# Designing a minibinder for a RelE/ParE family toxin

The target is a type II toxin-antitoxin system RelE/ParE family toxin from Longimicrobium sp.

Target sequence: MNDDVQVVPTEWFVRDVRRLSANLRARVDRRIRELGKKGWVASARSRDVAELDDGIWELRVLGQGTAFRVLFFLDPRYPGRRVVLMACVAKASMKKAHVMTSEIERAKARRAQWLPQEMTR

Starting binder: MDRLLIVLPKDRETGKYLVYDLLSGRSMRLSKEEIEELRKRASPNSSFFFSPDDNGDFFSGVLYIKRR

This is the structural model for those sequences.
């Protein structure tokens, strides 16, 4: 129960992945499948997922010479691991501090927009 | 291998769900009834759910559908 992973895609995530090549989309596909199959504990132990800042997490996706990251947060209202996919970004472009901060802040803004939908429970 | 379909919540204006086939890059707009038919074909490892507040209108997730 607590190890179950539910994946919640967003329009932002789909918009980002639509811009990827077919090869990169296949890699994202594989990592999403692996996250669901392995569950949260195994994914964290293998470092497939890691927290970046203030509840924004990354799912690591191997690219051709450049790593990609799916940025997500965990929906706090549910007992399992509900992974809300917010963005897909190239890790290499995030090496510079201001670029990394910008992507994390954008993910936080998306989270803030997404969360009010649950306030109507 | 099964197709991975990303299902987004219902679009308020059209009343339909955007369904994106991640590998092919193609998208579809499906009714609730069409989504339910896809779910019947979905593999057990699919990650699919309704919103907690939803009476059936807010579901999203990923469906693994056998190829034809």
């Amino acid at each position: 129960m607590n190890d179950d992973v539910q994946v919640v895609p967003t329009e932002w995530f789909v918009r980002d992945v639509r811009r990827l090549s077919a090869n990169l989309r296949a890699r994202v596909d594989r990592r999403i499948r692996e996250l669901g199959k392995k569950g949260w504990v195994a994914s964290a132990r293998s470092r497939d997922v890691a927290e970046l800042d203030d509840g924004i997490w990354e799912l690591r996706v191997l690219g051709q010479g450049t790593a990609f990251r799916v940025l997500f947060f965990l929906d706090p209202r549910y007992p399992g691991r509900r992974v809300v996919l917010m963005a897909c970004v190239a890790k290499a472009s995030m090496k510079k501090a201001h670029v990394m901060t910008s992507e994390i802040e954008r993910a936080k803004a998306r989270r803030a927009q997404w969360l009010p939908q649950e306030m109507t429970r | 291998m099964d197709r991975l379909l990303i299902v987004l919540p219902k679009d308020r204006e059209t009343g339909k769900y955007l369904v994106y086939d991640l590998l092919s890059g193609r998208s579809m707009r499906l009714s609730k009834e069409e989504i339910e038919e896809l779910r019947k074909r979905a593999s057990p490892n699919s990650s699919f759910f309704f919103s907690p507040d939803d009476n059936g209108d807010f579901f999203s997730g990923v469906l693994y559908i056998k190829r034809r």

Every complex here is a computed model, and every binding outcome is predicted from those models rather than measured.

## Y20F and F49D

Q: Binder Tyr20 rests against target Val14, Val17 and Arg18, and binder Phe49 against target Val8 and Arg82. What do Y20F and F49D do?

A: The variant ranks better and becomes the current lead. Phe20 keeps the same partners, while Asp49 only grazes target Gln6. Binder Phe59 gains target Glu118 and binder Ser60 hydrogen-bonds to the backbone of target Pro9, which binder Leu8 stops touching. Dropping the hydroxyl may suit the valine patch, but neither mutation is isolated.

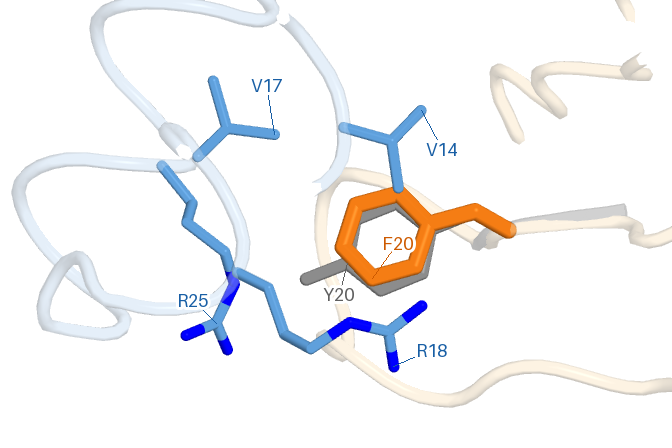
Y20F, old side chain gray and new orange, with target Val14, Val17, Arg18 and Arg25 in blue. Each close-up shows one of several predicted models, with close polar atoms joined by dashes; some don't hold up in repeat predictions, and the text doesn't count them.

## L8I and F20L

Q: Binder Leu8 contacts target Thr10, Glu11 and Val14, next to the patch under binder Phe20. How do L8I and F20L fare?

A: They score far below the current lead. The binder docks differently, with Ile8 at target Arg45 and Leu20 at target Trp40, Val41, Ala44 and Trp57. The original site may need shape as well as hydrophobicity.

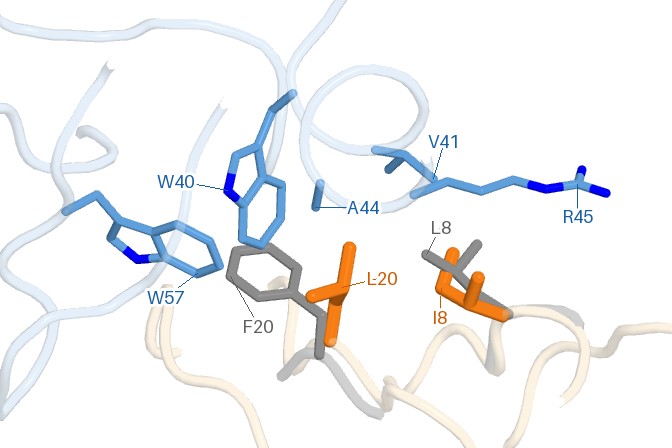
F20L and L8I near target Trp40, Val41, Ala44, Arg45 and Trp57, with the old binder laid onto the new pose.

## I6Q and S24E

Q: Binder Ile6 touches target Pro9, Phe13 and Val14, and binder Ser24 makes a backbone hydrogen bond with target Arg25. What follows from I6Q and S24E?

A: The variant ranks far worse and cannot be placed reliably. Glutamine's amide is probably a poor match for that nonpolar patch, though Glu24 may contribute.

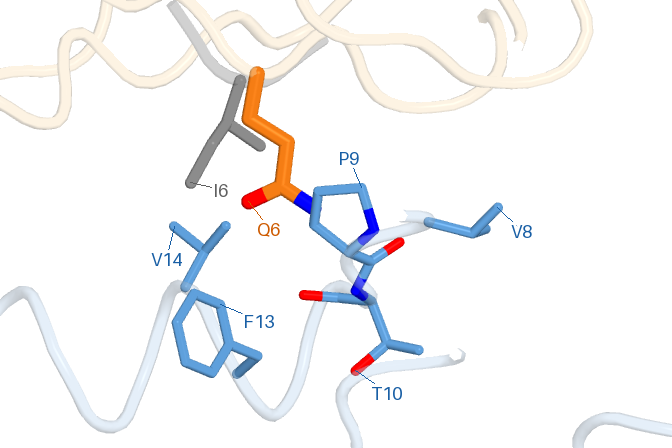
I6Q, overlaid on the earlier pose, near target Pro9, Phe13 and Val14.

## D2F and F20Y

Q: Binder Asp2 has a backbone hydrogen bond with target Arg33, and binder Phe20 covers target Val14, Val17 and Arg18. What about D2F with F20Y?

A: A large drop in affinity is predicted, and the binding mode is uncertain. Tyr20 fitted this site in the starting binder, so suspicion leans toward Phe2, which removes a negative charge near an arginine.

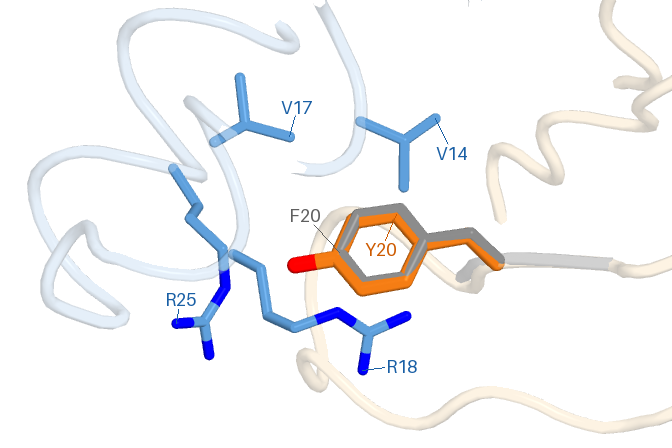
F20Y beside target Val14, Val17, Arg18 and Arg25.

## G25H and S47L

Q: Binder Gly25 just brushes target Arg18 and Arg25, as binder Ser47 does target Val5, Gln6 and Val7. How do G25H and S47L compare?

A: They score far below the current lead, with no dependable docking. Such light contacts explain little, though replacing a flexible glycine could strain the binder's backbone.

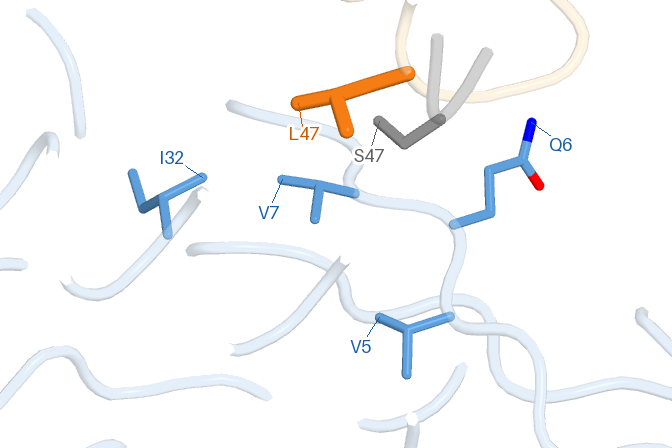
S47L, overlaid on the earlier pose, near target Val5, Gln6, Val7 and Ile32.

## F59I and V62F

Q: Binder Phe59 meets target Val8, Arg82, Glu118 and Arg121, and binder Val62 meets target Val7 and Pro9. What happens with F59I and V62F?

A: The ranking is about level, so the current lead stays. Ile59 has no lasting target contact, while Phe62 adds target Val8, Ile32 and Leu85. Binder Ser47 gains hydrogen bonds to the backbone of target Val5 and Gly36, but binder Leu4 loses target Asp29 and Ile32, and binder Leu22 loses target Val28. Gains and losses seem to cancel.

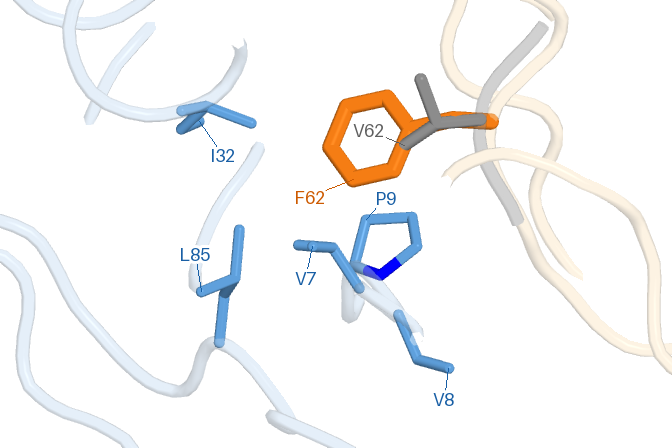
V62F among target Val7, Val8, Pro9, Ile32 and Leu85.

## L22D and L23N

Q: Binder Leu22 lies against target Val17, Arg25, Val28 and Asp29, and binder Leu23 against target Ala26. Both make backbone hydrogen bonds with target Arg25. What do L22D and L23N do?

A: The variant ranks far worse, and its placement is unresolved. It strips nonpolar surface from the loop and would probably put a negative charge near target Asp29.

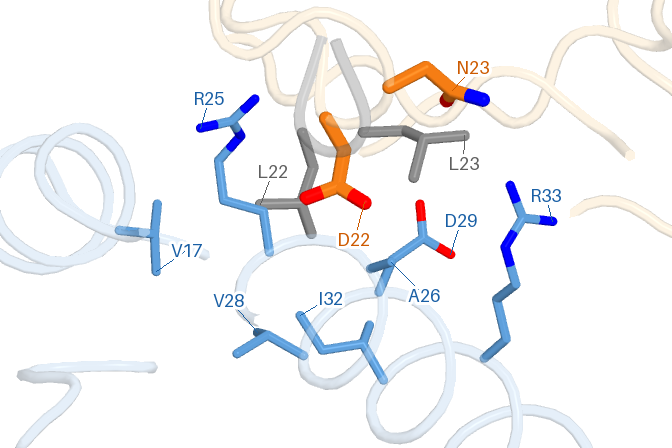
L22D and L23N, overlaid on the earlier pose, near target Val17, Arg25, Ala26 and Asp29.

## F20N and L22F

Q: Binder Phe20 and Leu22 both touch target Val17, with the first also reaching target Val14 and the second target Val28. How do F20N and L22F fare?

A: They are expected to reduce affinity sharply, and no trustworthy complex emerges. Asparagine would cover the valines poorly, and a ring at position 22 may be too bulky.

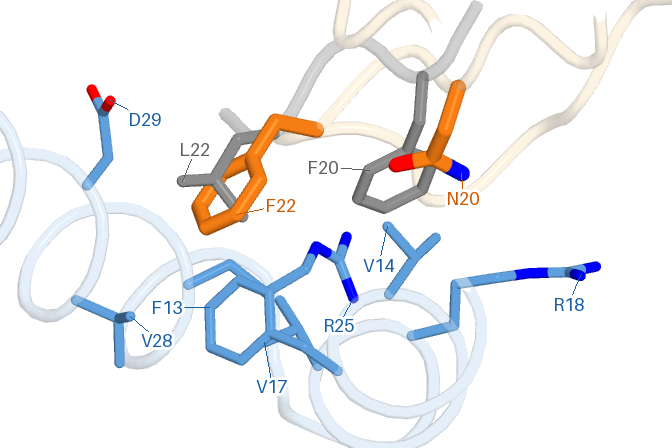
L22F and F20N near target Val14, Val17, Arg18, Arg25 and Val28.

## L22D and L23Q

Q: Binder Leu22 and Leu23 together cover target Val17, Arg25, Ala26, Val28 and Asp29. What if L22D is paired with L23Q?

A: This scores far below the current lead, again without a settled position. The longer amide does not rescue the loop. The shared Asp22 is a plausible cause, but both variants also lose Leu23.

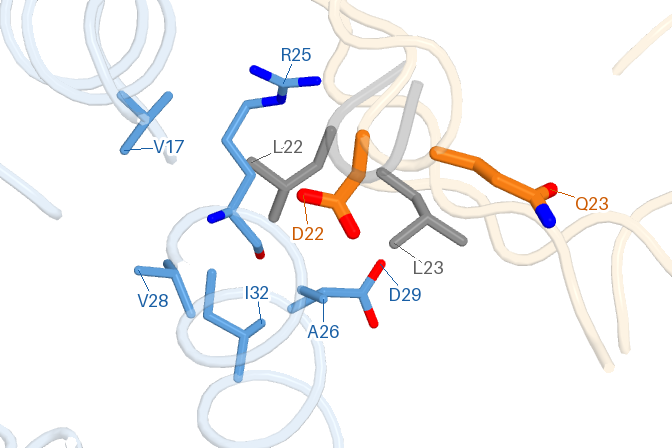
L22D and L23Q, overlaid on the earlier pose, near target Val17, Arg25, Ala26 and Asp29.

## F20E and F48Y

Q: Binder Phe20 sits on target Val14, Val17 and Arg18, while binder Phe48 skims target Gln6. What comes of F20E and F48Y?

A: The variant ranks far worse, and its docking is unclear. Glutamate could in principle pair with target Arg18, but placing a charge against the valines probably costs more. Tyr48's share is unknown.

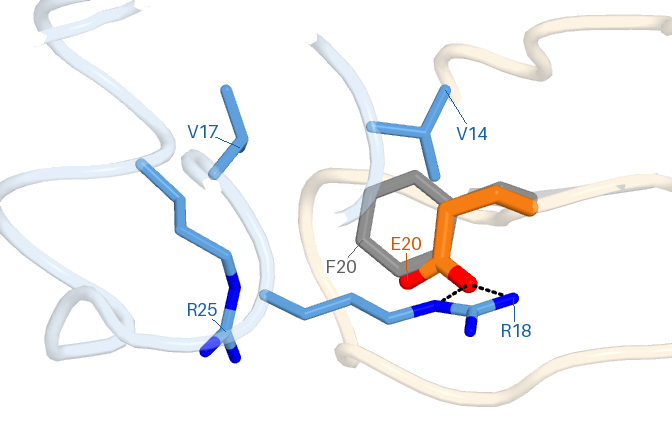
F20E beside target Val14, Val17, Arg18 and Arg25.

## R3E and I6V

Q: Binder Arg3 grazes target Arg33, and binder Ile6 contacts target Pro9, Phe13 and Val14. How do R3E and I6V perform?

A: They score far below the current lead. Glu3 still only grazes target Arg33, while Val6 keeps target Pro9 alone. The shorter side chain seems unable to fill the patch, although the charge reversal may also matter.

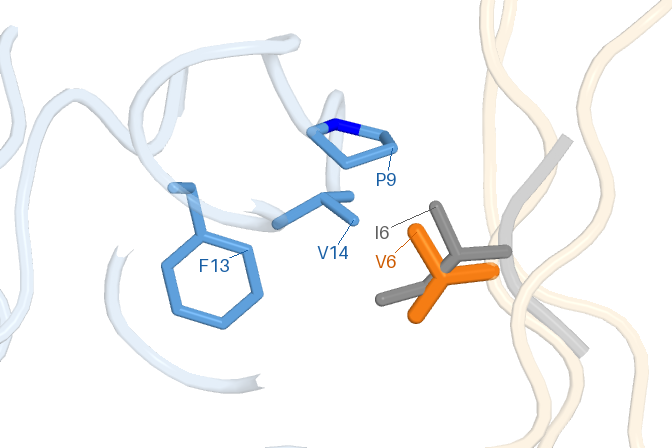
I6V near target Pro9, Phe13 and Val14.

## D2E and L23I

Q: Binder Asp2 and Leu23 make backbone hydrogen bonds with target Arg33 and Arg25 respectively, and Leu23 touches target Ala26. What do D2E and L23I do?

A: Predicted affinity falls steeply, and the binder has no reliable placement. Both mutations preserve chemical character, so the contacts offer no clear explanation.

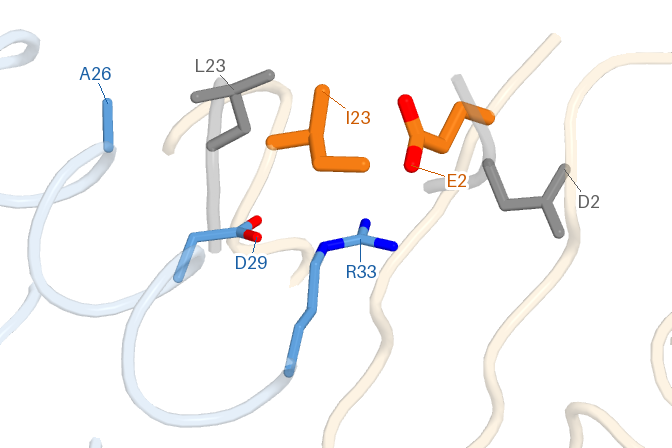
L23I and D2E, overlaid on the earlier pose, near target Ala26, Asp29 and Arg33.

## L22I and S47P

Q: Binder Leu22 contacts target Val17, Arg25, Val28 and Asp29, and binder Ser47 lightly touches target Val5, Gln6 and Val7. What follows from L22I and S47P?

A: The variant ranks better, and both mutations enter the current lead. Ile22 retains target Arg25, backbone hydrogen bond included, and Asp29, but loses the valines. Pro47 makes a backbone hydrogen bond with target Gln6 and rests on target Gly36.

Binder Phe48 gains target Val7 and Ile32, and binder Leu8 regains target Pro9, while binder Leu4 loses target Asp29 and binder Ile6 loses target Val14. Proline may stiffen its loop in a useful shape, but the credit cannot be divided.

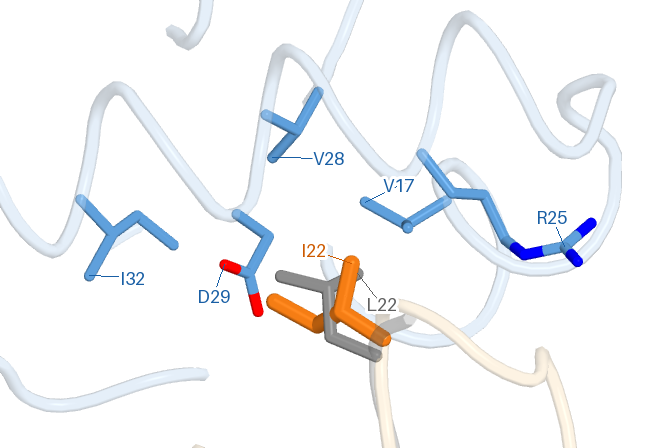
L22I near target Val17, Arg25, Val28, Asp29 and Ile32.

## I6E and L23M

Q: Binder Ile6 now touches target Pro9 and Phe13, and binder Leu23 meets target Arg25, Ala26 and Asp29. How do I6E and L23M fare?

A: They rank far worse, leaving the binding mode in doubt. Like the earlier glutamine, Glu6 probably clashes chemically with a nonpolar patch. Met23's effect cannot be separated.

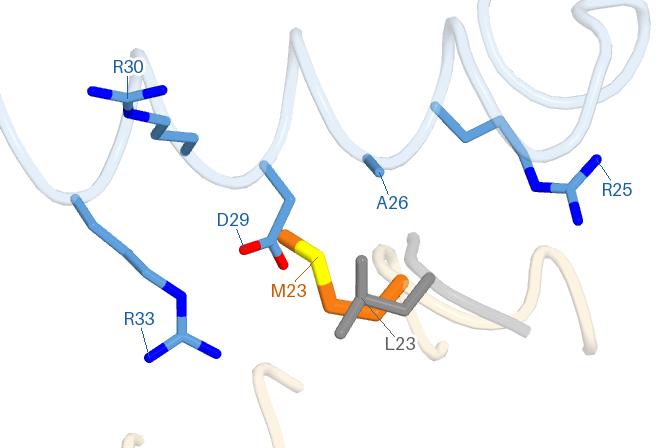
L23M, overlaid on the earlier pose, near target Arg25, Ala26 and Asp29.

## L4Y and L8M

Q: Binder Leu4 leans on target Ile32 and Arg33, and binder Leu8 on target Pro9, Thr10, Glu11 and Val14. What about L4Y with L8M?

A: The pair is expected to reduce affinity greatly and yields no credible docking. Tyrosine's bulk or methionine's flexibility may disturb the fit of this binder strand.

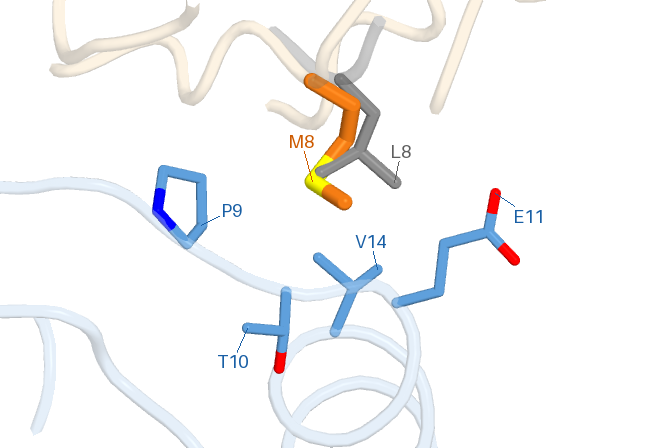
L8M beside target Pro9, Thr10, Glu11 and Val14.

## D49F and F59I

Q: Binder Asp49 makes a backbone hydrogen bond with target Gln6, and binder Phe59 contacts target Val8, Trp114, Glu118 and Arg121. What do D49F and F59I do?

A: The variant scores far below the current lead. Phe49 merely brushes target Gln6, and Ile59 target Arg82 and Glu118, though binder Ile6 regains target Val14. F59I was tolerated alongside V62F, so either Phe62 compensated then or Phe49 is costly now.

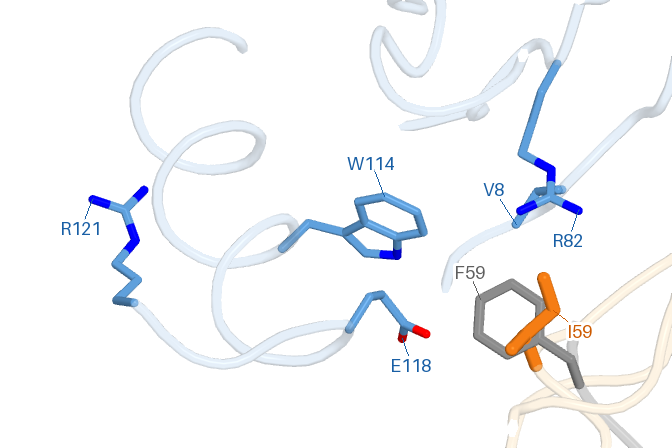
F59I near target Val8, Arg82, Trp114, Glu118 and Arg121.

## G25D and S60Y

Q: Binder Gly25 skims target Arg25, while binder Ser60 touches target Pro9 and hydrogen-bonds to its backbone. What comes of G25D and S60Y?

A: The variant ranks far worse despite new contacts. Asp25 forms a salt bridge with target Arg18, and Tyr60 meets target Val8 and Trp114 and hydrogen-bonds to target Glu118.

However, position 60 loses target Pro9, binder Phe59 loses target Val8 and Trp114, and binder Ser24 loses its hydrogen bond with target Arg25. The new interactions appear to displace more useful ones.

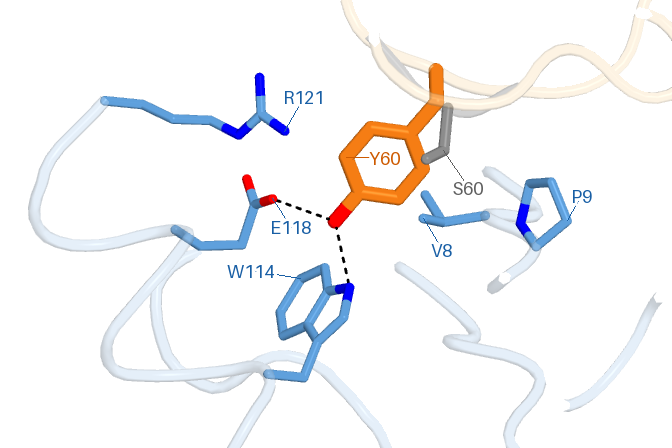
S60Y near target Val8, Pro9, Trp114, Glu118 and Arg121.

## P9Q and I22Q

Q: Binder Pro9 grazes target Arg121, and binder Ile22 lies against target Arg25 and Asp29. How do P9Q and I22Q compare?

A: They score far below the current lead, and the complex is poorly defined. Position 22 may need a branched nonpolar side chain, and losing the proline could loosen a binder loop.

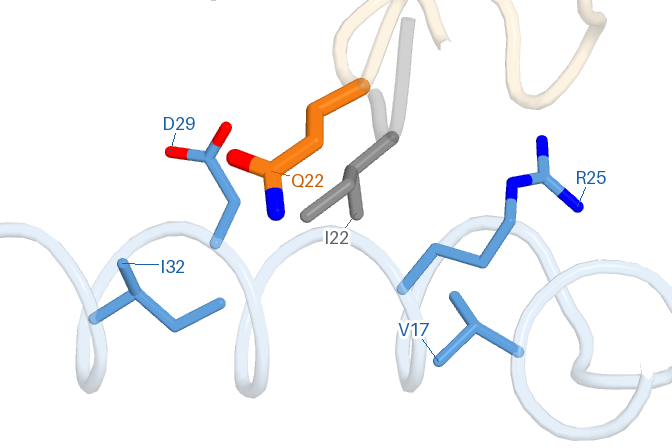
I22Q, overlaid on the earlier pose, near target Val17, Arg25, Asp29 and Ile32.

## L8D and F59Y

Q: Binder Leu8 covers target Pro9, Thr10, Glu11 and Val14, and binder Phe59 meets target Val8, Trp114, Glu118 and Arg121. What happens with L8D and F59Y?

A: A large loss of affinity is predicted, with no convincing placement. Asp8 would give up nonpolar contact and could repel target Glu11, making it a likelier cause than the added hydroxyl of Tyr59.

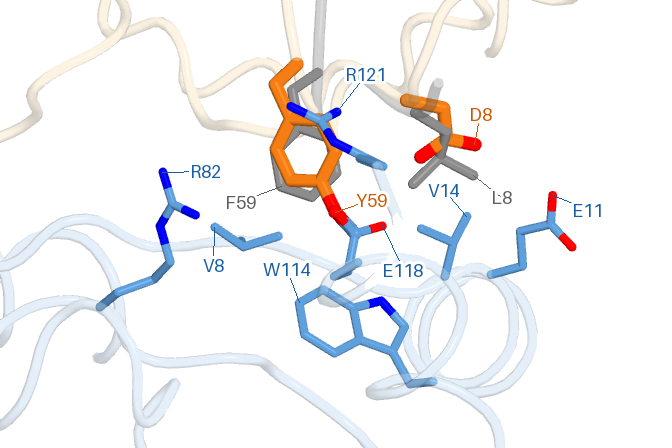
F59Y and L8D near target Val8, Glu11, Val14, Trp114 and Glu118.

## The final design

The best design overall carries Y20F, L22I, S47P and F49D. It ranks far better than the starting binder, and its interface is modeled with confidence.

Final binder: MDRLLIVLPKDRETGKYLVFDILSGRSMRLSKEEIEELRKRASPNSPFDFSPDDNGDFFSGVLYIKRR

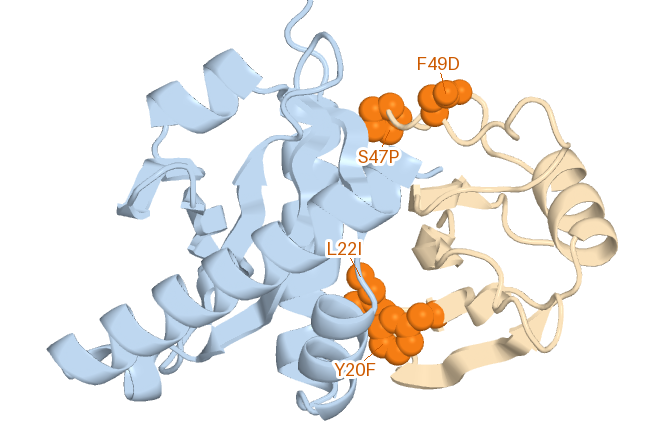
The final complex, with the target pale blue, the binder pale orange and the side chains that differ from the start as orange spheres.

## What this target wants from a binder

Because mutations came in pairs, these preferences are inferences. The predictions favor a closely fitted nonpolar core: binder Ile6 on target Pro9 and Phe13, binder Leu8 along target Pro9 to Glu11 and Val14, and binder Phe20 over target Val14, Val17 and Arg18. Binder Leu4, Phe48 and Val62 extend this across target Val7 and Ile32, with Tyr64 against target Arg33. Binder Phe59 covers target Val8 and Trp114, although isoleucine is tolerated there when paired with Phe62.

Around the core, the predictions favor loops that present their backbone for hydrogen bonding. Binder Ile22, Leu23 and Ser24 engage target Arg25, binder Pro47 and Asp49 engage target Gln6, and binder Asp2 engages target Arg33. Small polar side chains complete the interface, with binder Ser27 bonding to target Arg18 and binder Ser60 to the backbone of target Pro9.

The predictions argue against charges or amides at binder positions 6, 8, 20, 22 and 23, smaller side chains at 6 and 20, and replacing Gly25. Even conservative swaps call for caution, and a new salt bridge or aromatic contact may not pay if it displaces existing ones.